Scientist: The target is the type III secretion low calcium response chaperone LcrH/SycD, from Gammaproteobacteria: MIIANINQEVSLAQLIAIIEQALTQPQTQPQQNISSEILNATYQQAVDAYQQLQLSPALTAFTYLVMYQPCERKYLIGLASTLHALEQYQYALVFYGYASLLDARDAGVTFRIAQCYLAIEQTSEAIDALQTSIEQSFIAPVQPDIRRLAQALLDEIL

The starting design is a 65-residue minibinder: QGPDGKTNEEVLEELQKELEGVEDPTDEEIKELPKKMMEKMIAAPMNAGSIVKLAFYLTKKFILK

A model of the two together, with the target as the first chain:
């Protein structure tokens, strides 16, 4: 089973190519190939690897999770966060963007988008994202910690 | 470019035009609309800028007003 091989070394470039091909396939990759119990176990392994800063195993696991369920928001965020930690900001923005599309109230993801834009020196896009994150943080359930982080970063830029 | 030769910007404009035609969506439509848009974007590879622009367009139009 492909997910059981998350310890195999795959280069970052190969993992990104796998992600791009998976995103361009029409349809239905499907949870039909793999049980939800296995997906949930793989997700927990991916989160644990990420938290231990084992970024290559985390990237591998989240890539395959997204392949099987590309509209599962937690998989998209896990993949984006791993790419962000690997300083792959353009690819992180793609998956944070999909996550933001799927939940337009999430000020946290919008704040992460702003961080990525700052890292690639796209300051006007970062400002727009910080302002959007602050506005989102007032929507129930409110997100006052994200609001403080976003405002602090906006104040540093301006 | 996508499989049909469209640029990422052309795909973004088409999706925004589809969203512009959506008025007073029900709560169920608001939940399902982003999923439909993502399925269309997965079928055509888009760059980060196009995806984020679409996401913020939805946010500003339907959530933040």
């Amino acid at each position: 089973m492909i997910i059981a091989n998350i310890n195999q070394e795959v280069s970052l470039a190969q993992l990104i190519a796998i992600i791009e091909q998976a995103l361009t396939q029409p349809q239905t990759q499907p949870q039909q190939n793999i049980s939800s119990e296995i997906l949930n176990a793989t997700y927990q392994q991916a989160v644990d690897a990420y938290q231990q800063l084992q970024l290559s195993p985390a990237l591998t696991a989240f890539t395959y999770l997204v392949m099987y369920q590309p509209c599962e928001r937690k998989y998209l965020i896990g993949l984006a966060s791993t790419l962000h930690a690997l300083e792959q900001y353009q690819y992180a923005l793609v998956f944070y963007g999909y996550a933001s599309l799927l939940d337009a109230r999430d000020a946290g993801v919008t704040f992460r988008i702003a961080q990525c834009y700052l890292a690639i020196e796209q300051t006007s896009e970062a400002i727009d994202a910080l302002q959007t994150s602050i506005e989102q943080s007032f929507i129930a359930p409110v997100q006052p910690d994200i609001r403080r982080l976003a405002q602090a970063l906006l104040d540093e830029i301006l | 470019q996508g499989p049909d030769g469209k640029t990422n910007e052309e795909v973004l404009e088409e999706l925004q035009k589809e969203l512009e035609g959506v008025e007073d969506p029900t709560d169920e439509e608001i939940k399902e609309l982003p999923k439909k848009m993502m399925e269309k974007m997965i079928a055509a590879p888009m760059n980060a800028g196009s995806i984020v622009k679409l996401a913020f367009y939805l946010t500003k139009k339907f959530i933040l007003k």

Where does it sit?

Colleague: Binder helices 2 and 3 lie against a mostly helical surface. Helix 2 covers target Tyr98, Leu101 and Leu102. Helix 3 runs from target Leu93 and Val94, past Leu101 and Ile113, to Gln136 and Ile139. All the structures and outcomes we discuss are computed, and none is measured.

Scientist: The first design swaps binder methionine 41 to leucine and alanine 48 to leucine. How does it fare?

Colleague: It underperforms the start in silico. In helix 2, Leu41 loses methionine's faint contact with target Tyr98. In helix 3, Leu48 meets target Gln90, whereas alanine rests on Leu93 and Val94. The larger residue may not fit there, but neither swap is tested alone. The start remains the running best.

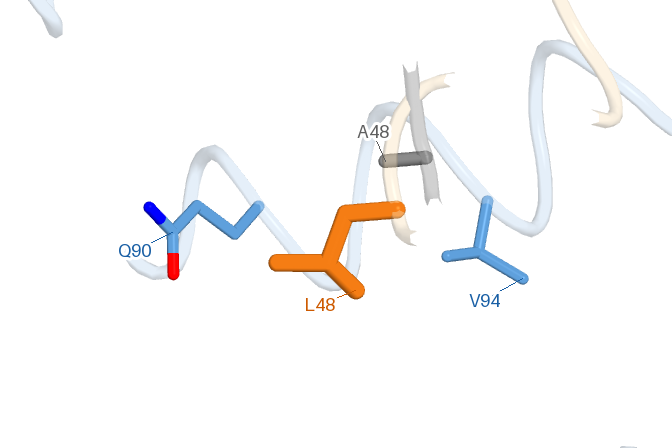
Alanine 48 to leucine near target Gln90 and Val94, with the old binder laid onto the new pose, the old side chain gray, the new orange and target residues blue. Throughout, dashed lines are the polar contacts of just the one model drawn; the text goes by what most predictions agree on, which may be fewer bonds.

Scientist: What about valine 52 to isoleucine?

Colleague: The prediction is essentially unchanged, so valine stays. This helix 3 position keeps target Ile113 and Tyr117 and adds Leu93. There seems to be room for another carbon, but little reward for it.

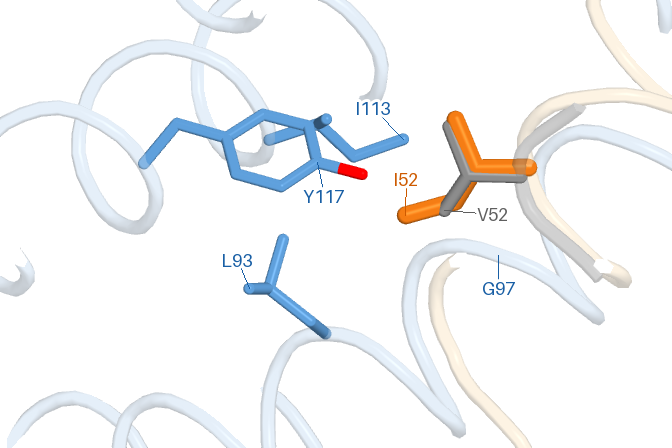
Valine 52 to isoleucine among target Leu93, Ile113 and Tyr117.

Scientist: And lysine 60 to leucine, farther along that helix?

Colleague: That is predicted to destabilize the complex. Lysine forms a salt bridge with target Asp128, while leucine only grazes Ile139. The binder also shifts, bringing its backbone into hydrogen bonds with target Tyr117, so the loss need not come from the missing charge pair.

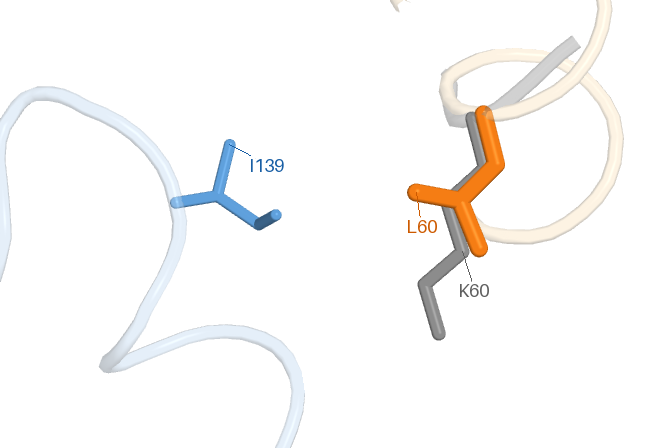
Lysine 60 to leucine near target Ile139, with the old binder laid onto the new pose.

Scientist: What does leucine 64 to isoleucine do?

Colleague: It comes out level with the running best and is not kept. At the end of helix 3, either isomer lies against target Glu135, Gln136 and Ile139, suggesting that branching matters little here.

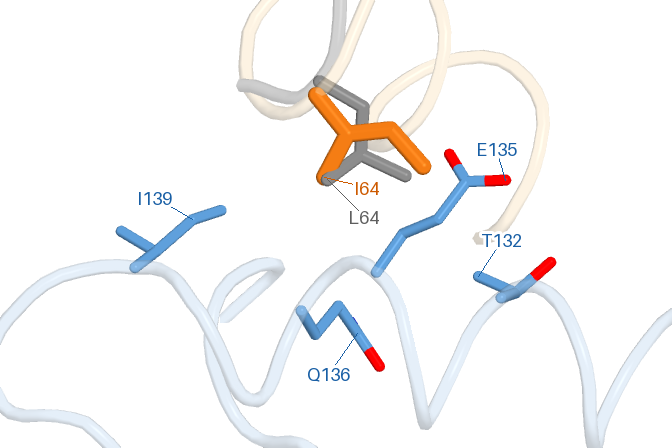
Leucine 64 to isoleucine beside target Glu135, Gln136 and Ile139.

Scientist: How about alanine 55 to phenylalanine, in the middle of helix 3?

Colleague: It is a predicted loss. The ring keeps alanine's contacts with target Ser100 and Leu101 and adds Ala104. However, binder Phe56 moves off target Thr110 and Ile113 toward Asp128 and Thr132, and binder Thr59 leaves target Gln136. A small residue probably lets its neighbors settle against the surface.

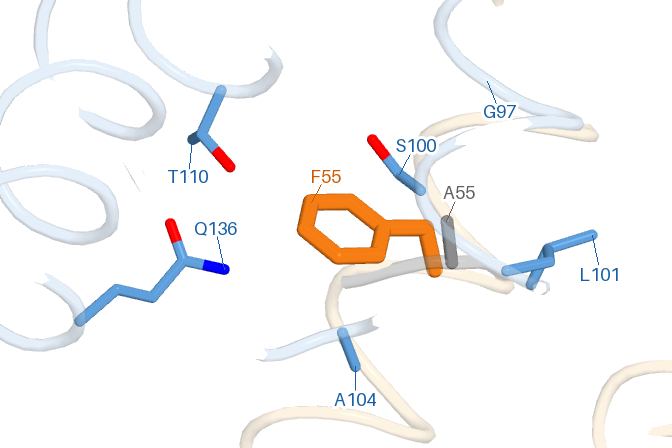
Alanine 55 to phenylalanine with target Ser100, Leu101, Ala104 and Thr110.

Scientist: And asparagine 47 to isoleucine?

Colleague: This design underperforms in silico. Asparagine, in the loop before helix 3, brushes target Val94, and isoleucine finds no lasting partner. Binder Met38 also loses target Leu76, but that happens harmlessly with the swap at 64, so the contacts leave this result unexplained.

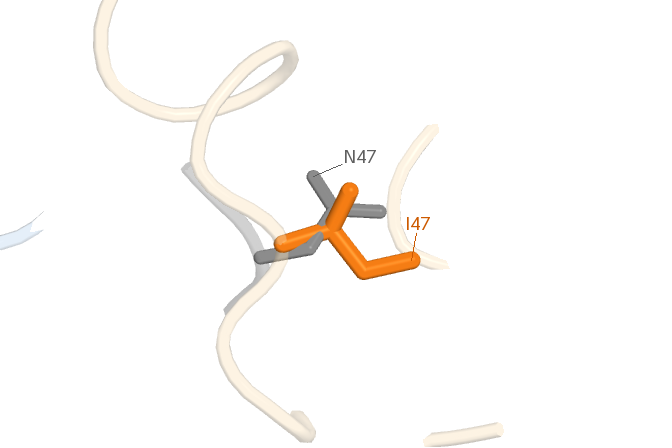
Asparagine 47 to isoleucine, with no target residue close enough to draw.

Scientist: What happens with methionine 41 to alanine?

Colleague: It outperforms the start in silico and becomes the running best. Both side chains only skim target Tyr98. Elsewhere, binder Thr59 gains target Ala104 and binder Pro34 loses target Leu101. Trimming a long side chain that contributes little may help the helices settle, though the contacts show no clear cause.

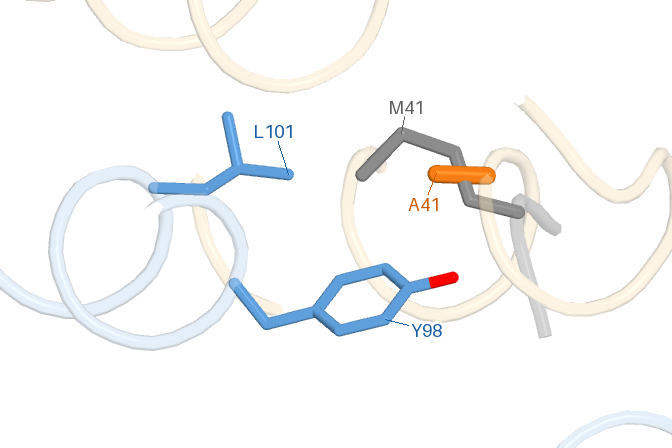
Methionine 41 to alanine near target Tyr98 and Leu101.

Scientist: With Ala41 carried forward, what about isoleucine 51 to tryptophan?

Colleague: That brings a large predicted loss. Isoleucine, in helix 3, sits against target Gly97 and Tyr98. Tryptophan contacts Tyr98 and Leu101 and hydrogen-bonds to Glu20, while binder Met37 loses target Leu101. The surface over a glycine may suit a compact aliphatic group better than a broad ring, even one offering a hydrogen bond.

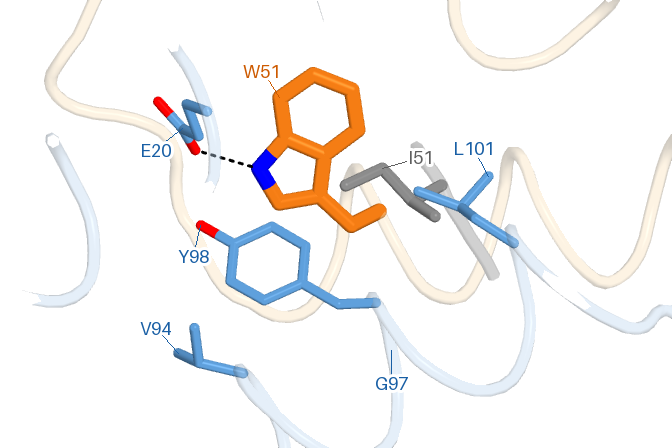
Isoleucine 51 to tryptophan among target Glu20, Gly97, Tyr98 and Leu101.

Scientist: And leucine 58 to valine, also in helix 3?

Colleague: There is no appreciable predicted change, and leucine stays. It lightly touches target Leu101 and Ala104, while valine rests more fully on Leu101. Binder Ala48 loses target Val94, so small changes may offset each other.

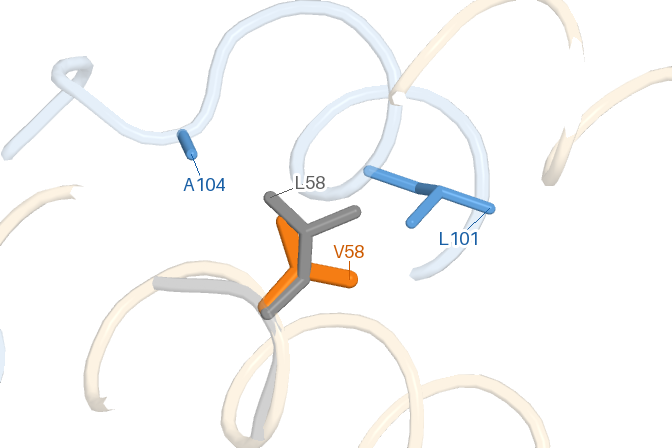
Leucine 58 to valine beside target Leu101 and Ala104.

Scientist: How does lysine 60 to glutamate compare?

Colleague: It roughly ties the running best in silico and is not kept. The salt bridge to target Asp128 gives way to a glancing contact with Ile139, in a different pose. Since leucine and glutamate both remove the bridge with different outcomes, the bridge alone cannot explain this position.

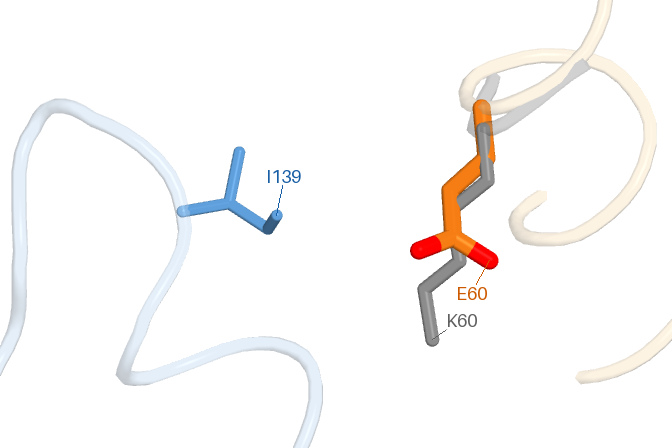
Lysine 60 to glutamate near target Ile139, with the old binder laid onto the new pose.

Scientist: What about isoleucine 51 to histidine?

Colleague: It is predicted to destabilize the complex greatly. Isoleucine covers target Gly97 and Tyr98, but the histidine design cannot be placed reliably, so its contacts are unknown. A polar ring is plausibly a poor substitute on this hydrophobic patch.

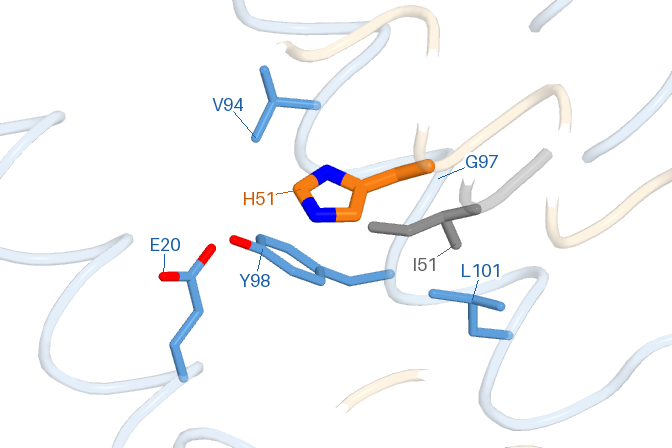
Isoleucine 51 to histidine with target Val94, Gly97, Tyr98 and Leu101.

Scientist: And leucine 64 to isoleucine, now alongside Ala41?

Colleague: Again the prediction hardly moves, and leucine stays. Isoleucine holds target Glu135 and Gln136 but lets go of Ile139, a contact that seems dispensable.

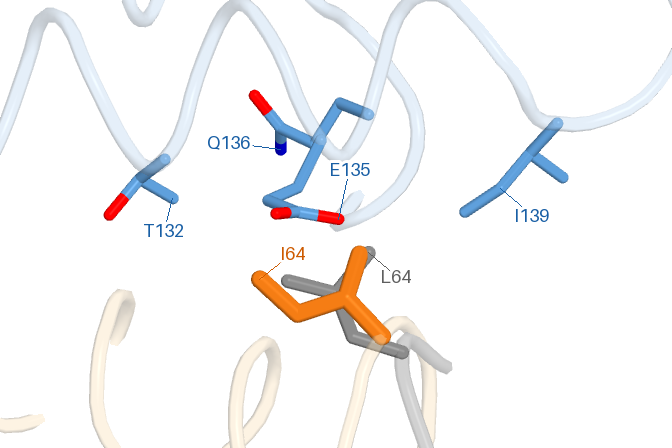
Leucine 64 to isoleucine near target Thr132, Glu135, Gln136 and Ile139.

Scientist: What does lysine 35 to asparagine do in helix 2?

Colleague: It is neutral in silico and is not carried forward. Either residue makes only slight contact with target Leu102, so length and charge appear to matter little here.

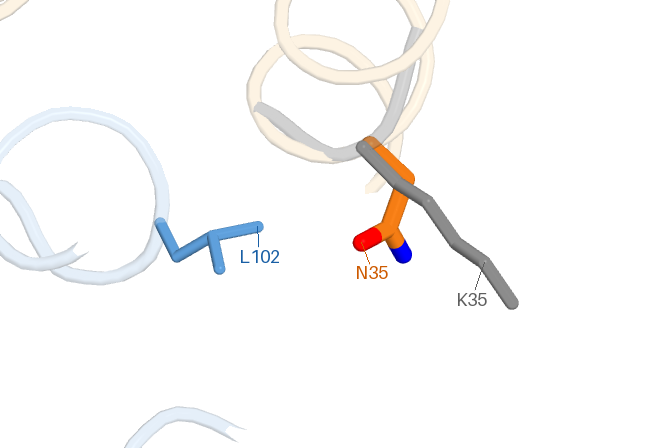
Lysine 35 to asparagine beside target Leu102.

Scientist: How about leucine 54 to valine together with phenylalanine 56 to tyrosine?

Colleague: The pair underperforms by a wide margin in silico. Val54 no longer reaches target Leu101. Tyr56 leaves phenylalanine's site at target Thr110, Ile113 and Ala129 for Thr132, Glu135, Gln136 and Ile139, and the binder shifts. The hydroxyl may be unwelcome in that largely nonpolar site, but either helix 3 swap could be responsible.

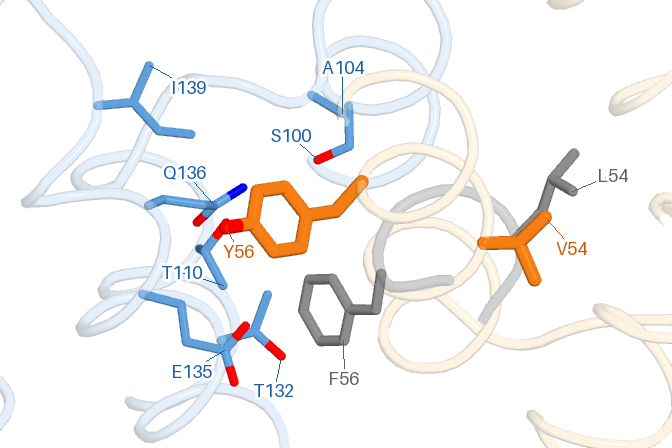
Phenylalanine 56 to tyrosine and leucine 54 to valine, with target Thr110, Thr132, Glu135, Gln136 and Ile139.

Scientist: And proline 45 to arginine with glycine 49 to aspartate?

Colleague: That is a large predicted gain, and both swaps enter the running best. In the loop, Arg45 lies against target Thr24 as proline does. In helix 3, Asp49 turns glycine's faint contact with target Tyr117 into a hydrogen bond. That bond may help, as may replacing a flexible glycine in a helix or freeing the loop of proline, but the credit cannot be divided.

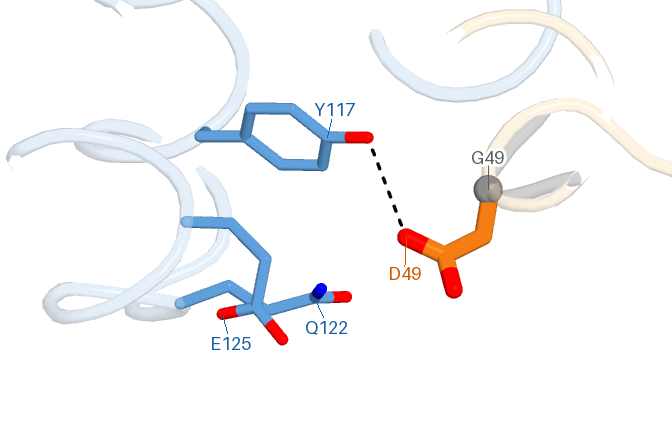
Glycine 49 to aspartate near target Tyr117, Gln122 and Glu125.

Scientist: What about proline 34 to glycine?

Colleague: It is predicted to stabilize the complex and joins the running best. Proline rests on target Leu102, whereas glycine only brushes Leu101 and Leu102. However, binder Asp27 gains a salt bridge with target Arg105, binder Lys35 settles on target Leu102, and binder Thr59 hydrogen-bonds to the backbone of target Ala104. Glycine may let helix 2 adjust enough to favor these contacts.

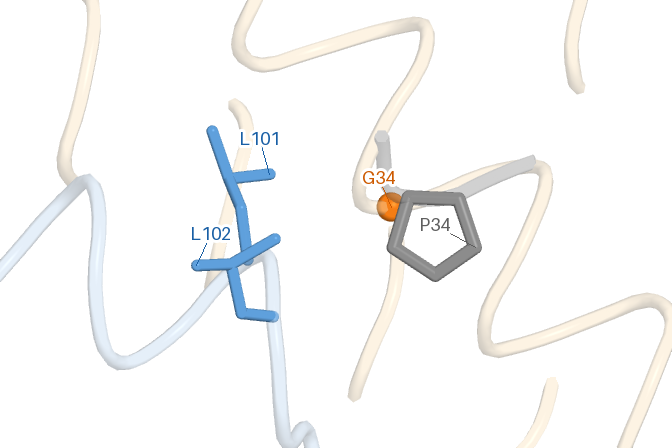
Proline 34 to glycine beside target Leu101 and Leu102.

Scientist: How does glycine 34 to proline fare with phenylalanine 56 to leucine?

Colleague: Together they give a predicted loss. Proline regains target Leu102, but the bridge to target Arg105 disappears. Leu56 only skims target Thr110, Asp128, Ala129 and Thr132, lacking the ring's close fit against Thr110, Ile113 and Ala129. Leucine may underfill the site, although restoring proline could account for the loss by itself.

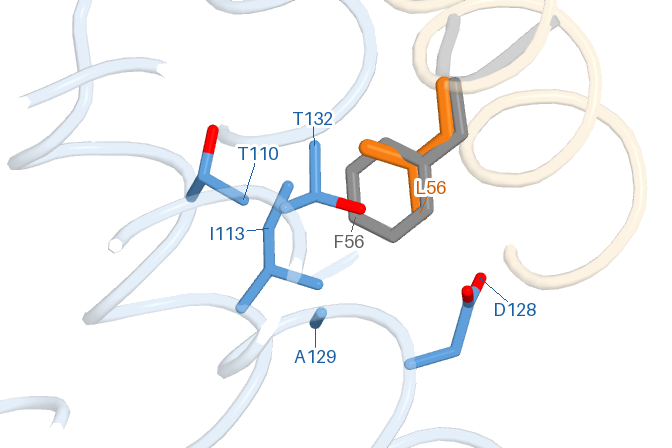
Phenylalanine 56 to leucine among target Thr110, Ile113, Ala129 and Thr132.

Scientist: And isoleucine 51 to valine?

Colleague: It performs about as well in silico, and isoleucine stays. Valine keeps target Gly97 and Tyr98 but loses Val94, while binder Arg45 gains a salt bridge with target Glu20. Set beside tryptophan and histidine, this suggests a preference for a branched aliphatic side chain.

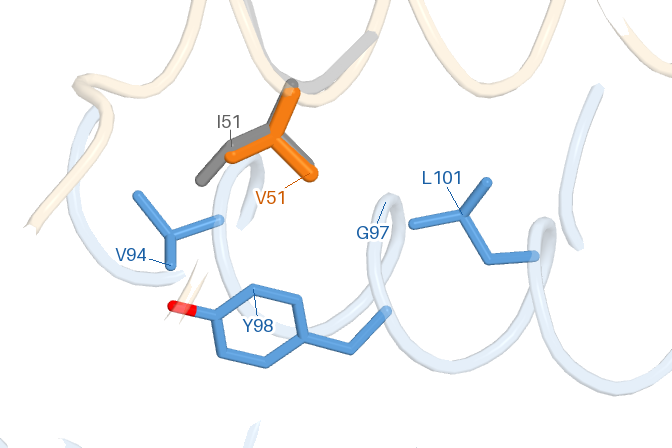
Isoleucine 51 to valine with target Val94, Gly97 and Tyr98.

Scientist: Which design is best overall?

Colleague: The one carrying proline 34 to glycine, methionine 41 to alanine, proline 45 to arginine and glycine 49 to aspartate. It far outperforms the start in silico, and its interface is confidently predicted. Its sequence is: QGPDGKTNEEVLEELQKELEGVEDPTDEEIKELGKKMMEKAIAARMNADSIVKLAFYLTKKFILK

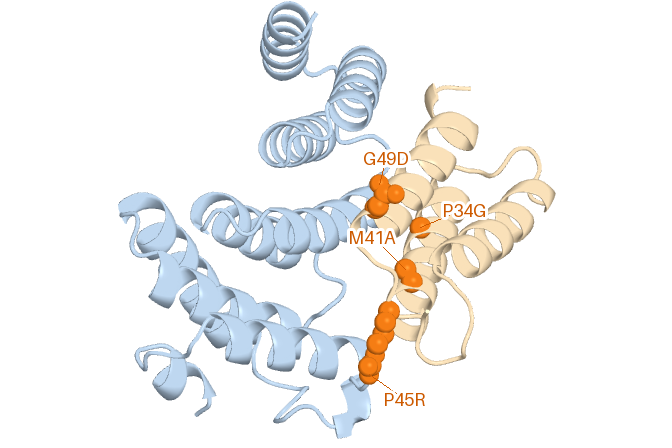
The whole final complex, with the target pale blue, the binder pale orange and side chains that differ from the start as orange spheres.

Scientist: So what does this target want from a binder?

Colleague: The predictions favor a hydrophobic face across two helices. Binder Met37, Met38, Ile42, Ile51 and Leu54 cover the patch around target Tyr98 and Leu101, while binder Val52 and Phe56 cover the one around target Ile113. They favor isoleucine or valine at 51 and 52, alanine at 41 and 55, and glycine over proline at 34. Keeping Ala48, Leu54 and Phe56 looks prudent, though that evidence comes from paired swaps.

Around this face, they favor binder Arg45 and Asp49 together, with the aspartate bonded to target Tyr117 despite the like charge of nearby Glu125. Binder positions 35, 58 and 64 tolerate the swaps tried. The things to avoid, by these predictions, are bulky or polar rings at 51, a large ring at 55, isoleucine at 47 and leucine at 60.